# Fitting a nanobody to a helix-and-loop site on a DUF2695 protein

The site on this bacterial DUF2695 domain-containing protein posed a mixed chemical problem: aliphatic side chains sat among charged ones on its helices, next to loops bearing polar and aromatic groups. Covering such a surface means burying nonpolar atoms without stranding charges or hydrogen-bonding groups away from water.

Target sequence: MPSKEEKKRRQTIRKAIVKKQRAQELAQVPISGSDLKDLFAFVDKKLESAGCDHTMRHTLAFLEQRNLAKERIIAWLAEHDGYCDCEVIANVEEHWIEITGDQNA

Starting nanobody: EVQLVESGGGLVQAGGSLRLSCVASGIGANLFFMAWYRQPPGNERDWVATIVGEKTKYADSVKGRFTVSRDNAKNTLYLQMNSLEPEDTATYYCWDVLKMIWGQGTLVTVSS

Co-folded model of the target and the binder:
Amino acid sequence: MPSKEEKKRRQTIRKAIVKKQRAQELAQVPISGSDLKDLFAFVDKKLESAGCDHTMRHTLAFLEQRNLAKERIIAWLAEHDGYCDCEVIANVEEHWIEITGDQNA
Amino acid sequence: EVQLVESGGGLVQAGGSLRLSCVASGIGANLFFMAWYRQPPGNERDWVATIVGEKTKYADSVKGRFTVSRDNAKNTLYLQMNSLEPEDTATYYCWDVLKMIWGQGTLVTVSS
Repeated sequence: MPSKEEKKRRQTIRKAIVKKQRAQELAQVPISGSDLKDLFAFVDKKLESAGCDHTMRHTLAFLEQRNLAKERIIAWLAEHDGYCDCEVIANVEEHWIEITGDQNA
Repeated sequence: EVQLVESGGGLVQAGGSLRLSCVASGIGANLFFMAWYRQPPGNERDWVATIVGEKTKYADSVKGRFTVSRDNAKNTLYLQMNSLEPEDTATYYCWDVLKMIWGQGTLVTVSS
């Protein structure tokens, strides 16, 4: 049975591992945080007014409008289960909140 | 200008297999982000499978039976369809997601 001191040390090690993993994931994001936040807002608004046809039409429109690297960004979105505009909001935005630690609801 | 041409459709008995091809041609053709859709007679077009870079994703109805792949040297996207069911009867389309281009479609009929 581990002591209280050993349990605290293991918890400290786990927190450091999680922090390192988040930093590594942030370094892999191919779009600035501000552009990504704007992407989520743009797509969410477009889905509200025009709906989702299960393609990436709104996401692609945003990326083109800002002259962003489509292939790299689309690959990253798909890596996190964003294969259409709905999934970008449902899955990728959730992942982004998790890795940034930003929970200001 | 990029064009997509599907082929390989036909009549097959339930339980059979078919492989569909989608050949991309024209300047700037590439297969980085591609999808297969199908349209059953009298119904809307349904998503079947997607390939983006090295990642693939499948609709639940075809998972385990269909495999998407590509051969970049031939600019060809494939859909291997095994254990075909009558419900798989549809016109199958390839879709270039980045260029928003559809192919002309190829008809697959699965008889019981």

All structures here were modeled, so every effect on binding is a prediction rather than a measurement. Residues are numbered sequentially along each chain, not by an antibody scheme. Each design was made from the best one so far, the incumbent, and compared with it.

## The three CDR loops

The first design combined V52N+K57V in CDR2. The starting nanobody could not be placed reliably on the target, so neither original residue had assignable contacts. Predicted binding was reduced. Placement stayed uncertain, leaving no way to tell whether the added polarity at 52 or the lost charge at 57 mattered.

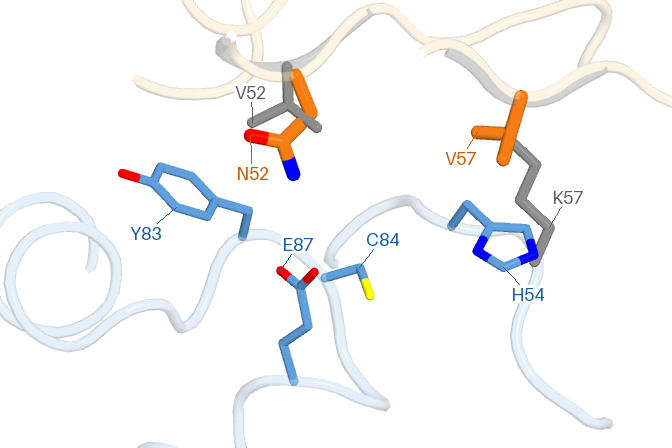
V52N+K57V near target H54, Y83, C84 and E87, with the old binder laid onto the new pose, old side chains in gray, new ones in orange and target residues in blue. Each close-up shows one of several predicted models, with close polar atoms joined by dashes; the text follows the consensus of the predictions, so the two can differ.

N30L exchanged a CDR1 amide, also without known partners, for a hydrocarbon of similar size. The swap was predicted to be neutral and was not kept. No dependable binding geometry emerged to explain it.

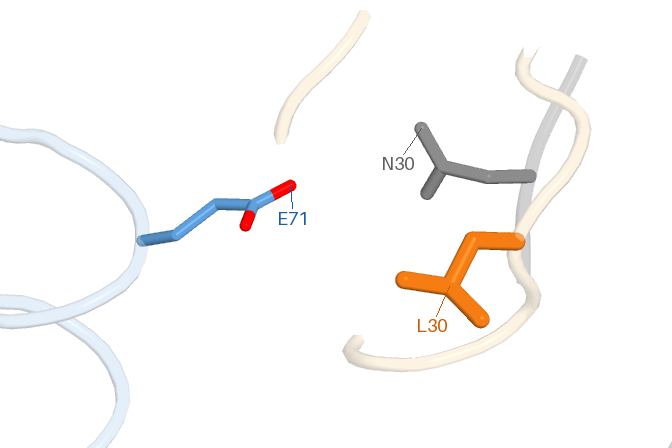
N30L shown with target E71.

Next came V52R+V97G, replacing valines of unknown contact in CDR2 and CDR3. This pair was predicted to be deleterious, and the complex remained ill defined. Either the bulky new charge or the flexibility of glycine could have been responsible.

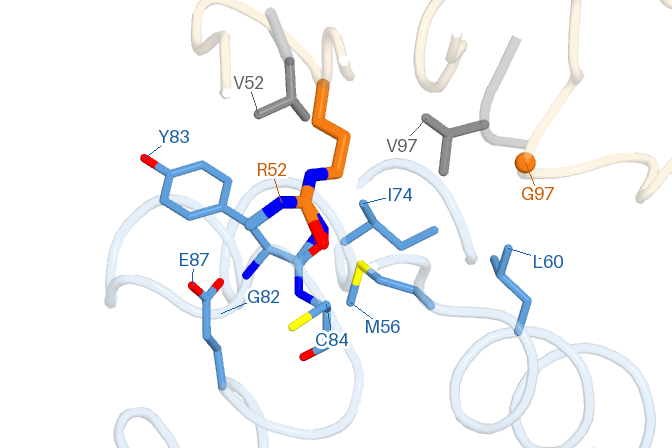
V52R+V97G with target M56, L60, I74, Y83 and E87.

T50R+L98R put arginines into CDR2 and CDR3 of the still unplaced starting nanobody. Predicted binding was reduced. With no trustworthy model of the contacts, the loss could not be assigned to either arginine.

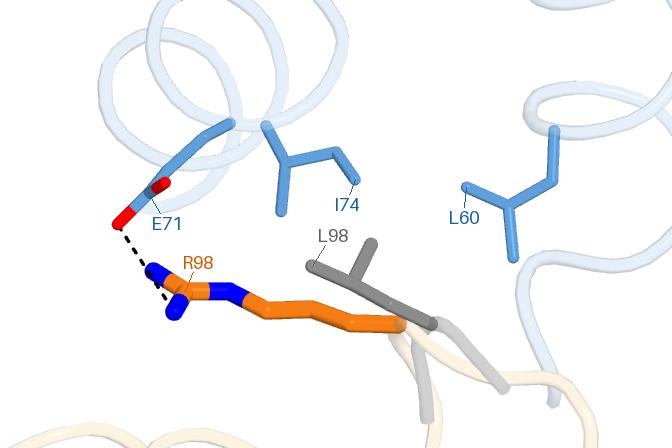
L98R with target L60, E71 and I74.

V97I lengthened a CDR3 valine, whose partners were unresolved, by one carbon. Predicted binding improved, and this design became the incumbent. The nanobody now took up a credible position, in which I97 only grazed target L60. So light a contact hardly explains the gain, though the larger side chain may have helped to organize CDR3.

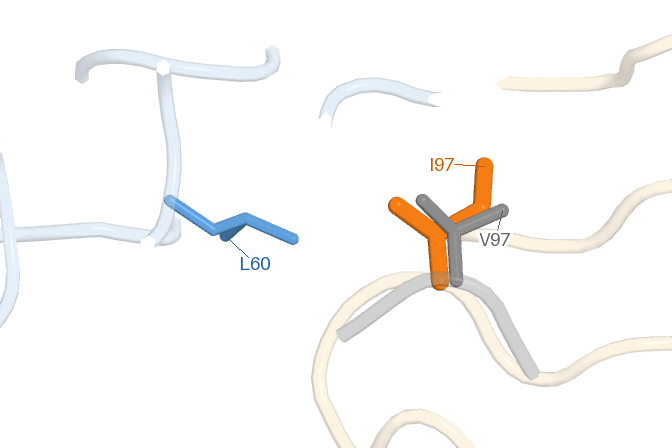
V97I with target L60.

## CDR1, CDR3 and the helix carrying target I74

F33Y+L98F altered two residues on the same target helix: in the incumbent, CDR1 F33 lay against target E71, I74 and A75, and CDR3 L98 against E71 and I74. The combination was predicted to be deleterious. Y33 stayed on E71 and hydrogen-bonded to its backbone, while F98 met target L60, K70 and E71. Neither covered I74 any longer. Binder Y37 also lost its contact with target T55, as did binder K57 with target E87, suggesting that the larger side chains had shifted the whole nanobody.

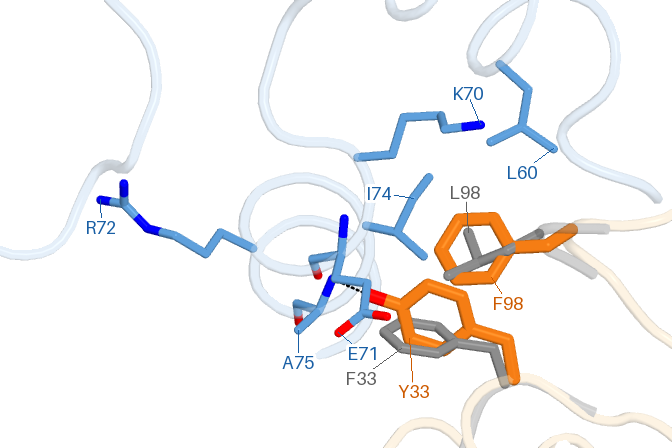
F33Y+L98F with target L60, K70, E71, I74 and A75.

L98Y+M100I changed that same leucine together with CDR3 M100, which rested on target L60. Predicted binding was sharply reduced, and the nanobody no longer had a well-defined position. A ring at 98 may have been too bulky, but the shorter, branched residue at 100 could also have contributed.

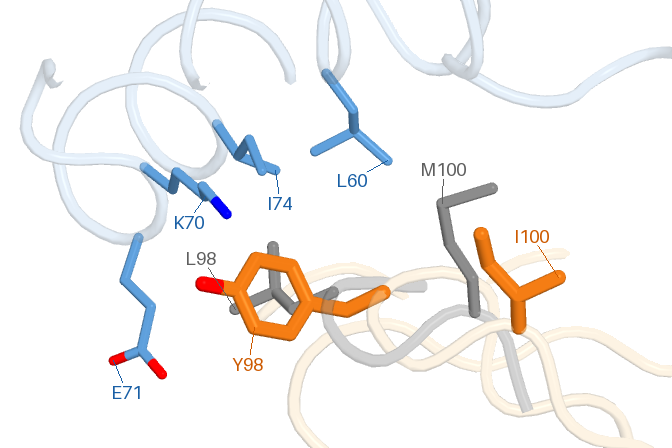
L98Y+M100I with target L60, K70, E71 and I74.

F33Y was then made alone, adding a hydroxyl to the ring that covered target E71, I74 and A75. It reduced predicted binding. Y33 now lay against target M56 and I74 and hydrogen-bonded to the backbone of target Y83, while binder L98 lost I74. In both designs containing Y33, a new hydrogen bond came with less packing on the helix, so satisfying the hydroxyl probably cost more than it returned.

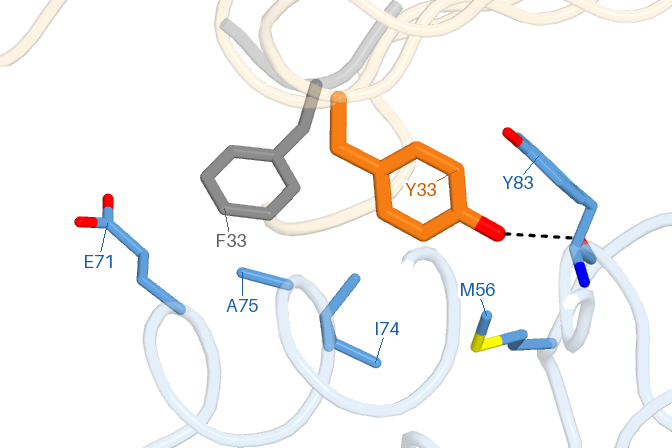
F33Y with target M56, E71, I74, A75 and Y83.

L98R, also alone, placed a positive charge where the leucine touched target E71 and I74. The swap was predicted to be strongly deleterious, and no reliable complex remained. A nearby glutamate does not guarantee a useful salt bridge: arginine probably gave up compact packing on I74, and target K70 may have repelled it.

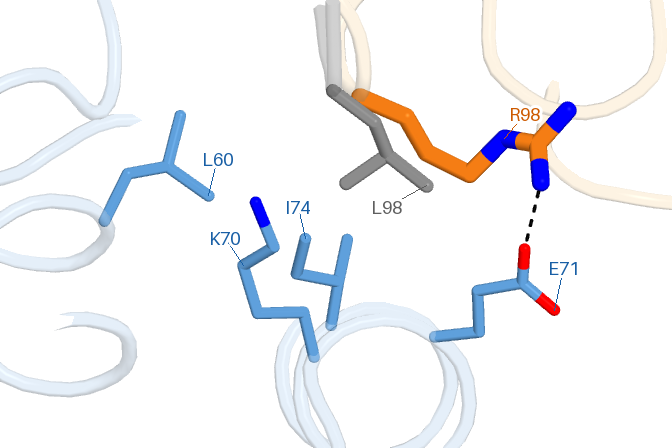
L98R with target L60, K70, E71 and I74.

## CDR2 around target Y83, and CDR3 position 98

V52F+K55Q changed two CDR2 residues, V52 lying on target A78 and Y83 and K55 on Y83. Predicted binding was reduced. F52 reached only the partners that valine already had, and Q55 merely brushed target A78, E79 and Y83. The ring may have been oversized, or the weaker contact at 55 may have been the cost.

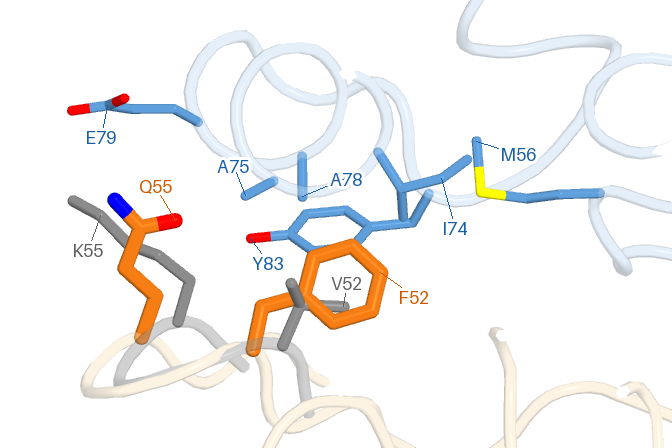
V52F+K55Q with target residues including A78, E79 and Y83.

In K55P+L98K, proline replaced the lysine on target Y83, and lysine replaced the leucine on target E71 and I74. The result was a large reduction in predicted binding, with no convincing placement. This echoed L98R and suggested again that a cation suited position 98 poorly, although proline could also have distorted CDR2.

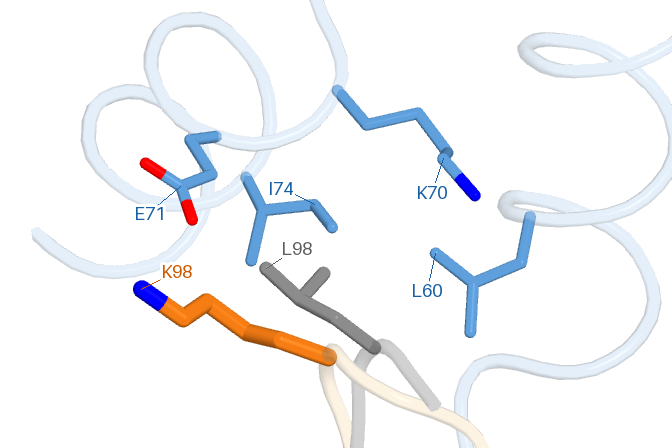
L98K with target L60, K70, E71 and I74.

T50Y+K55R enlarged two CDR2 residues that both leaned on target Y83. The pair was predicted to be beneficial and joined V97I in the incumbent. Y50 kept the Y83 contact and hydrogen-bonded to the backbone of target H54, while R55 lay against target E79. Elsewhere, binder K57 gained a salt bridge to target D81, and binder W95 and I97 settled onto target T55 and M56, respectively. Tyrosine plausibly seated the nanobody better by spanning two target loops, but this design alone could not divide the credit.

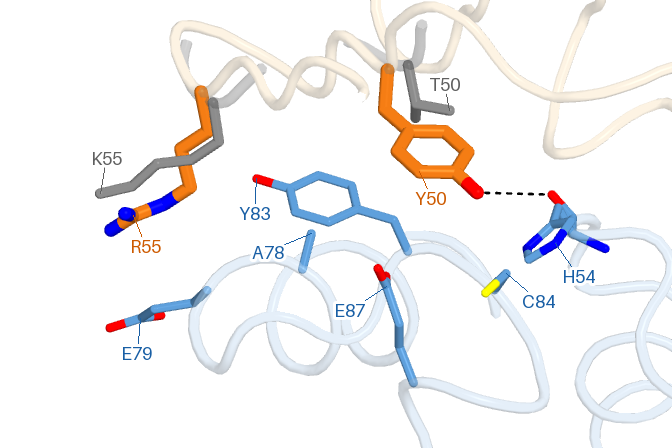
T50Y+K55R with target H54, A78, E79, Y83 and E87.

L98E brought a negative charge to the leucine's place on target E71 and I74. Predicted binding was reduced. E98 touched target K70 and I74 and formed a salt bridge with K70, but it also sat close to the like charge of E71. That repulsion, with the cost of stripping water from a carboxylate, probably outweighed the ion pair. With opposite target charges side by side, a charge of either sign at 98 risked an unfavorable neighbor.

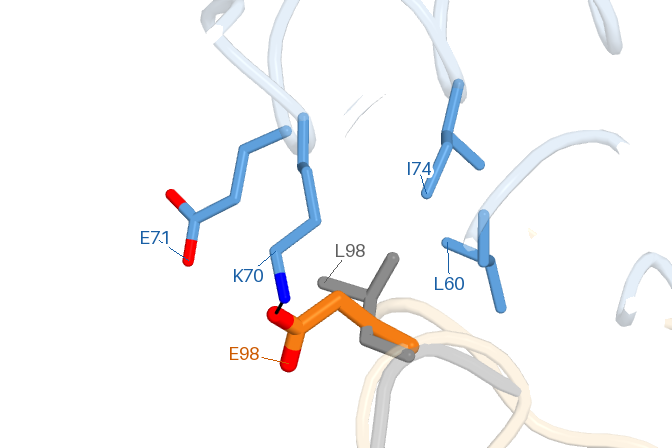
L98E with target L60, K70, E71 and I74.

V52I+L98I made two aliphatic swaps, at the valine on target A78 and Y83 and the leucine on target E71 and I74. Together they improved predicted binding, and both were carried forward. I52 kept the same partners, whereas I98 rested on I74 without the E71 contact. A snugger nonpolar fit is a reasonable inference, though neither swap was tested alone.

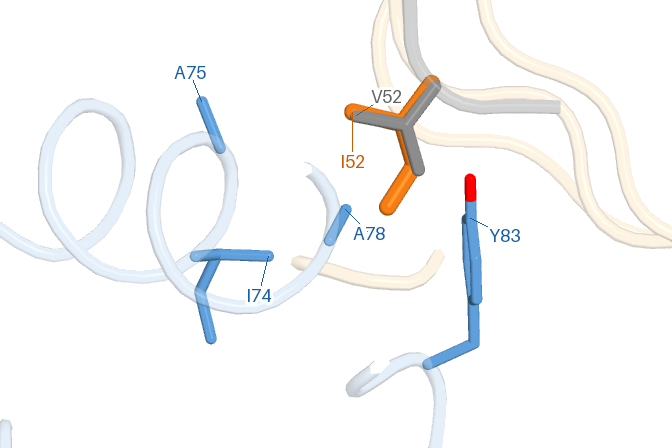
V52I with target I74, A75, A78 and Y83.

## The target stretch from H54 to L60, and nearby CDR2

M100E put an acid in place of the CDR3 methionine, which now lay across target R57 and L60. Predicted binding was essentially unchanged, so the incumbent stayed. E100 held on to L60 but lost the R57 contact and formed no salt bridge. The position may have been exposed enough for the carboxylate to remain in water.

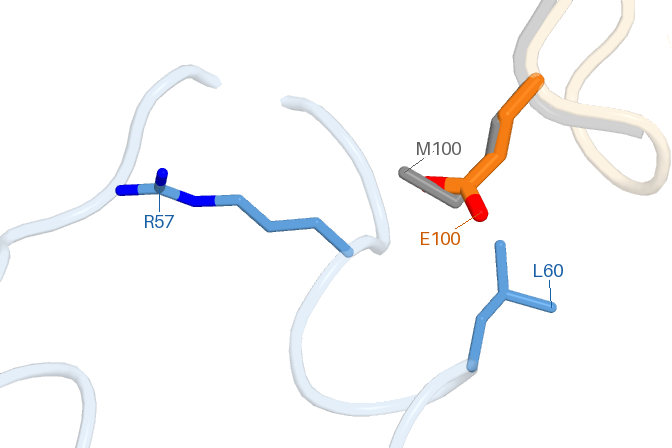
M100E with target R57 and L60.

Y50T restored threonine where tyrosine linked target Y83 and the H54 backbone. The reversion was predicted to be deleterious. T50 still touched Y83, but the hydrogen bond disappeared, along with the contacts of binder K57, W95 and I97 to target D81, T55 and M56, respectively. These were the very contacts gained with T50Y+K55R. Because R55 was still present, the tyrosine appeared to be what supported that wider network.

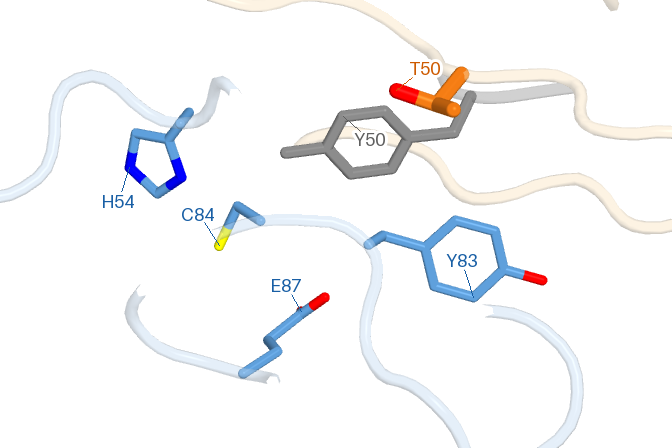
Y50T with target H54, Y83, C84 and E87.

Y50E+R55K replaced the same bridging tyrosine and the arginine lying on target E79. Predicted binding was greatly reduced, and the nanobody could no longer be positioned with confidence. Lysine at 55 had been compatible with a defined complex earlier, so glutamate was the likelier cause, though it was not isolated. It removed the ring and added an acid to a loop facing target D81 and E87.

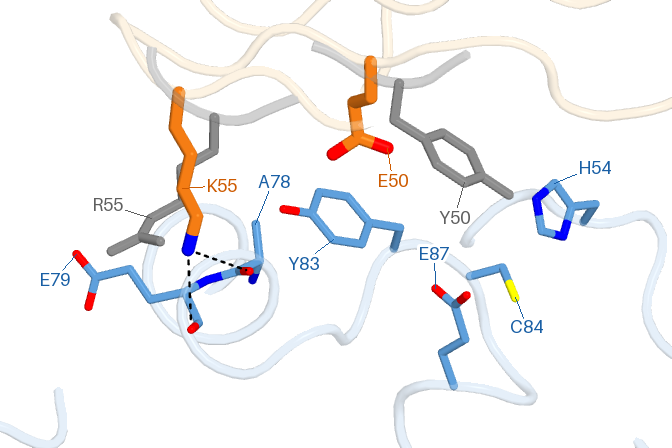
Y50E+R55K with target H54, A78, E79, Y83 and E87.

T56I+M100E paired a swap at CDR2 T56, which only skimmed target Y83, with another replacement of the methionine on target R57 and L60. The design was predicted to be neutral and was not adopted. I56 made no persistent target contact, and E100 again kept only L60, consistent with both positions being peripheral.

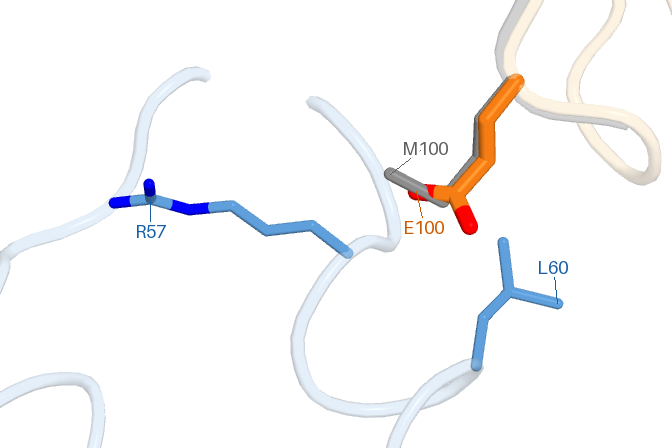
M100E shown with target R57 and L60.

## The interface as a whole

The best design was the incumbent established by V52I+L98I, carrying T50Y+V52I+K55R+V97I+L98I in all. Its predicted binding was greatly improved over the start, although the modeled interface was only moderately certain.

Final nanobody: EVQLVESGGGLVQAGGSLRLSCVASGIGANLFFMAWYRQPPGNERDWVAYIIGERTKYADSVKGRFTVSRDNAKNTLYLQMNSLEPEDTATYYCWDIIKMIWGQGTLVTVSS

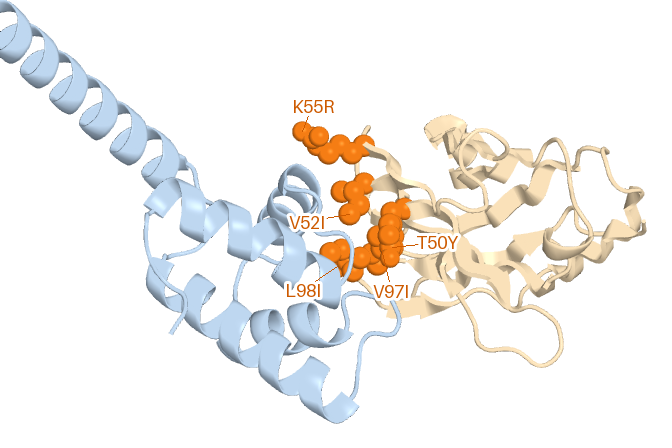
The whole final complex, with the target in pale blue, the binder in pale orange and side chains that differ from the start as orange spheres.

On the helix carrying target I74, the predictions favored nonpolar side chains of the right size: phenylalanine at binder position 33 and branched aliphatic residues at 52 and 98, with isoleucine at both doing best as a pair. Isoleucine was also preferred to valine at binder position 97, where it ended up against target M56.

Across the target loops, they favored tyrosine at binder position 50, reaching both Y83 and the H54 backbone. Around it, binder K57 paired with target D81 and E87, binder R55 lay on target E79, and binder Y37, W47 and W95 covered target H54 and T55, though none of these was tested individually. Binder positions 56 and 100 accepted isoleucine and glutamate, respectively, without benefit.

The predictions argued against a charge of either sign at binder position 98, a hydroxyl on the ring at 33, and removing the tyrosine at 50. On the weaker evidence of paired swaps, they also disfavored aromatic rings at 52 or 98, polar residues at 52 and charges at 50. A new hydrogen bond or salt bridge was favored only where the surrounding nonpolar packing survived and no like charge crowded it.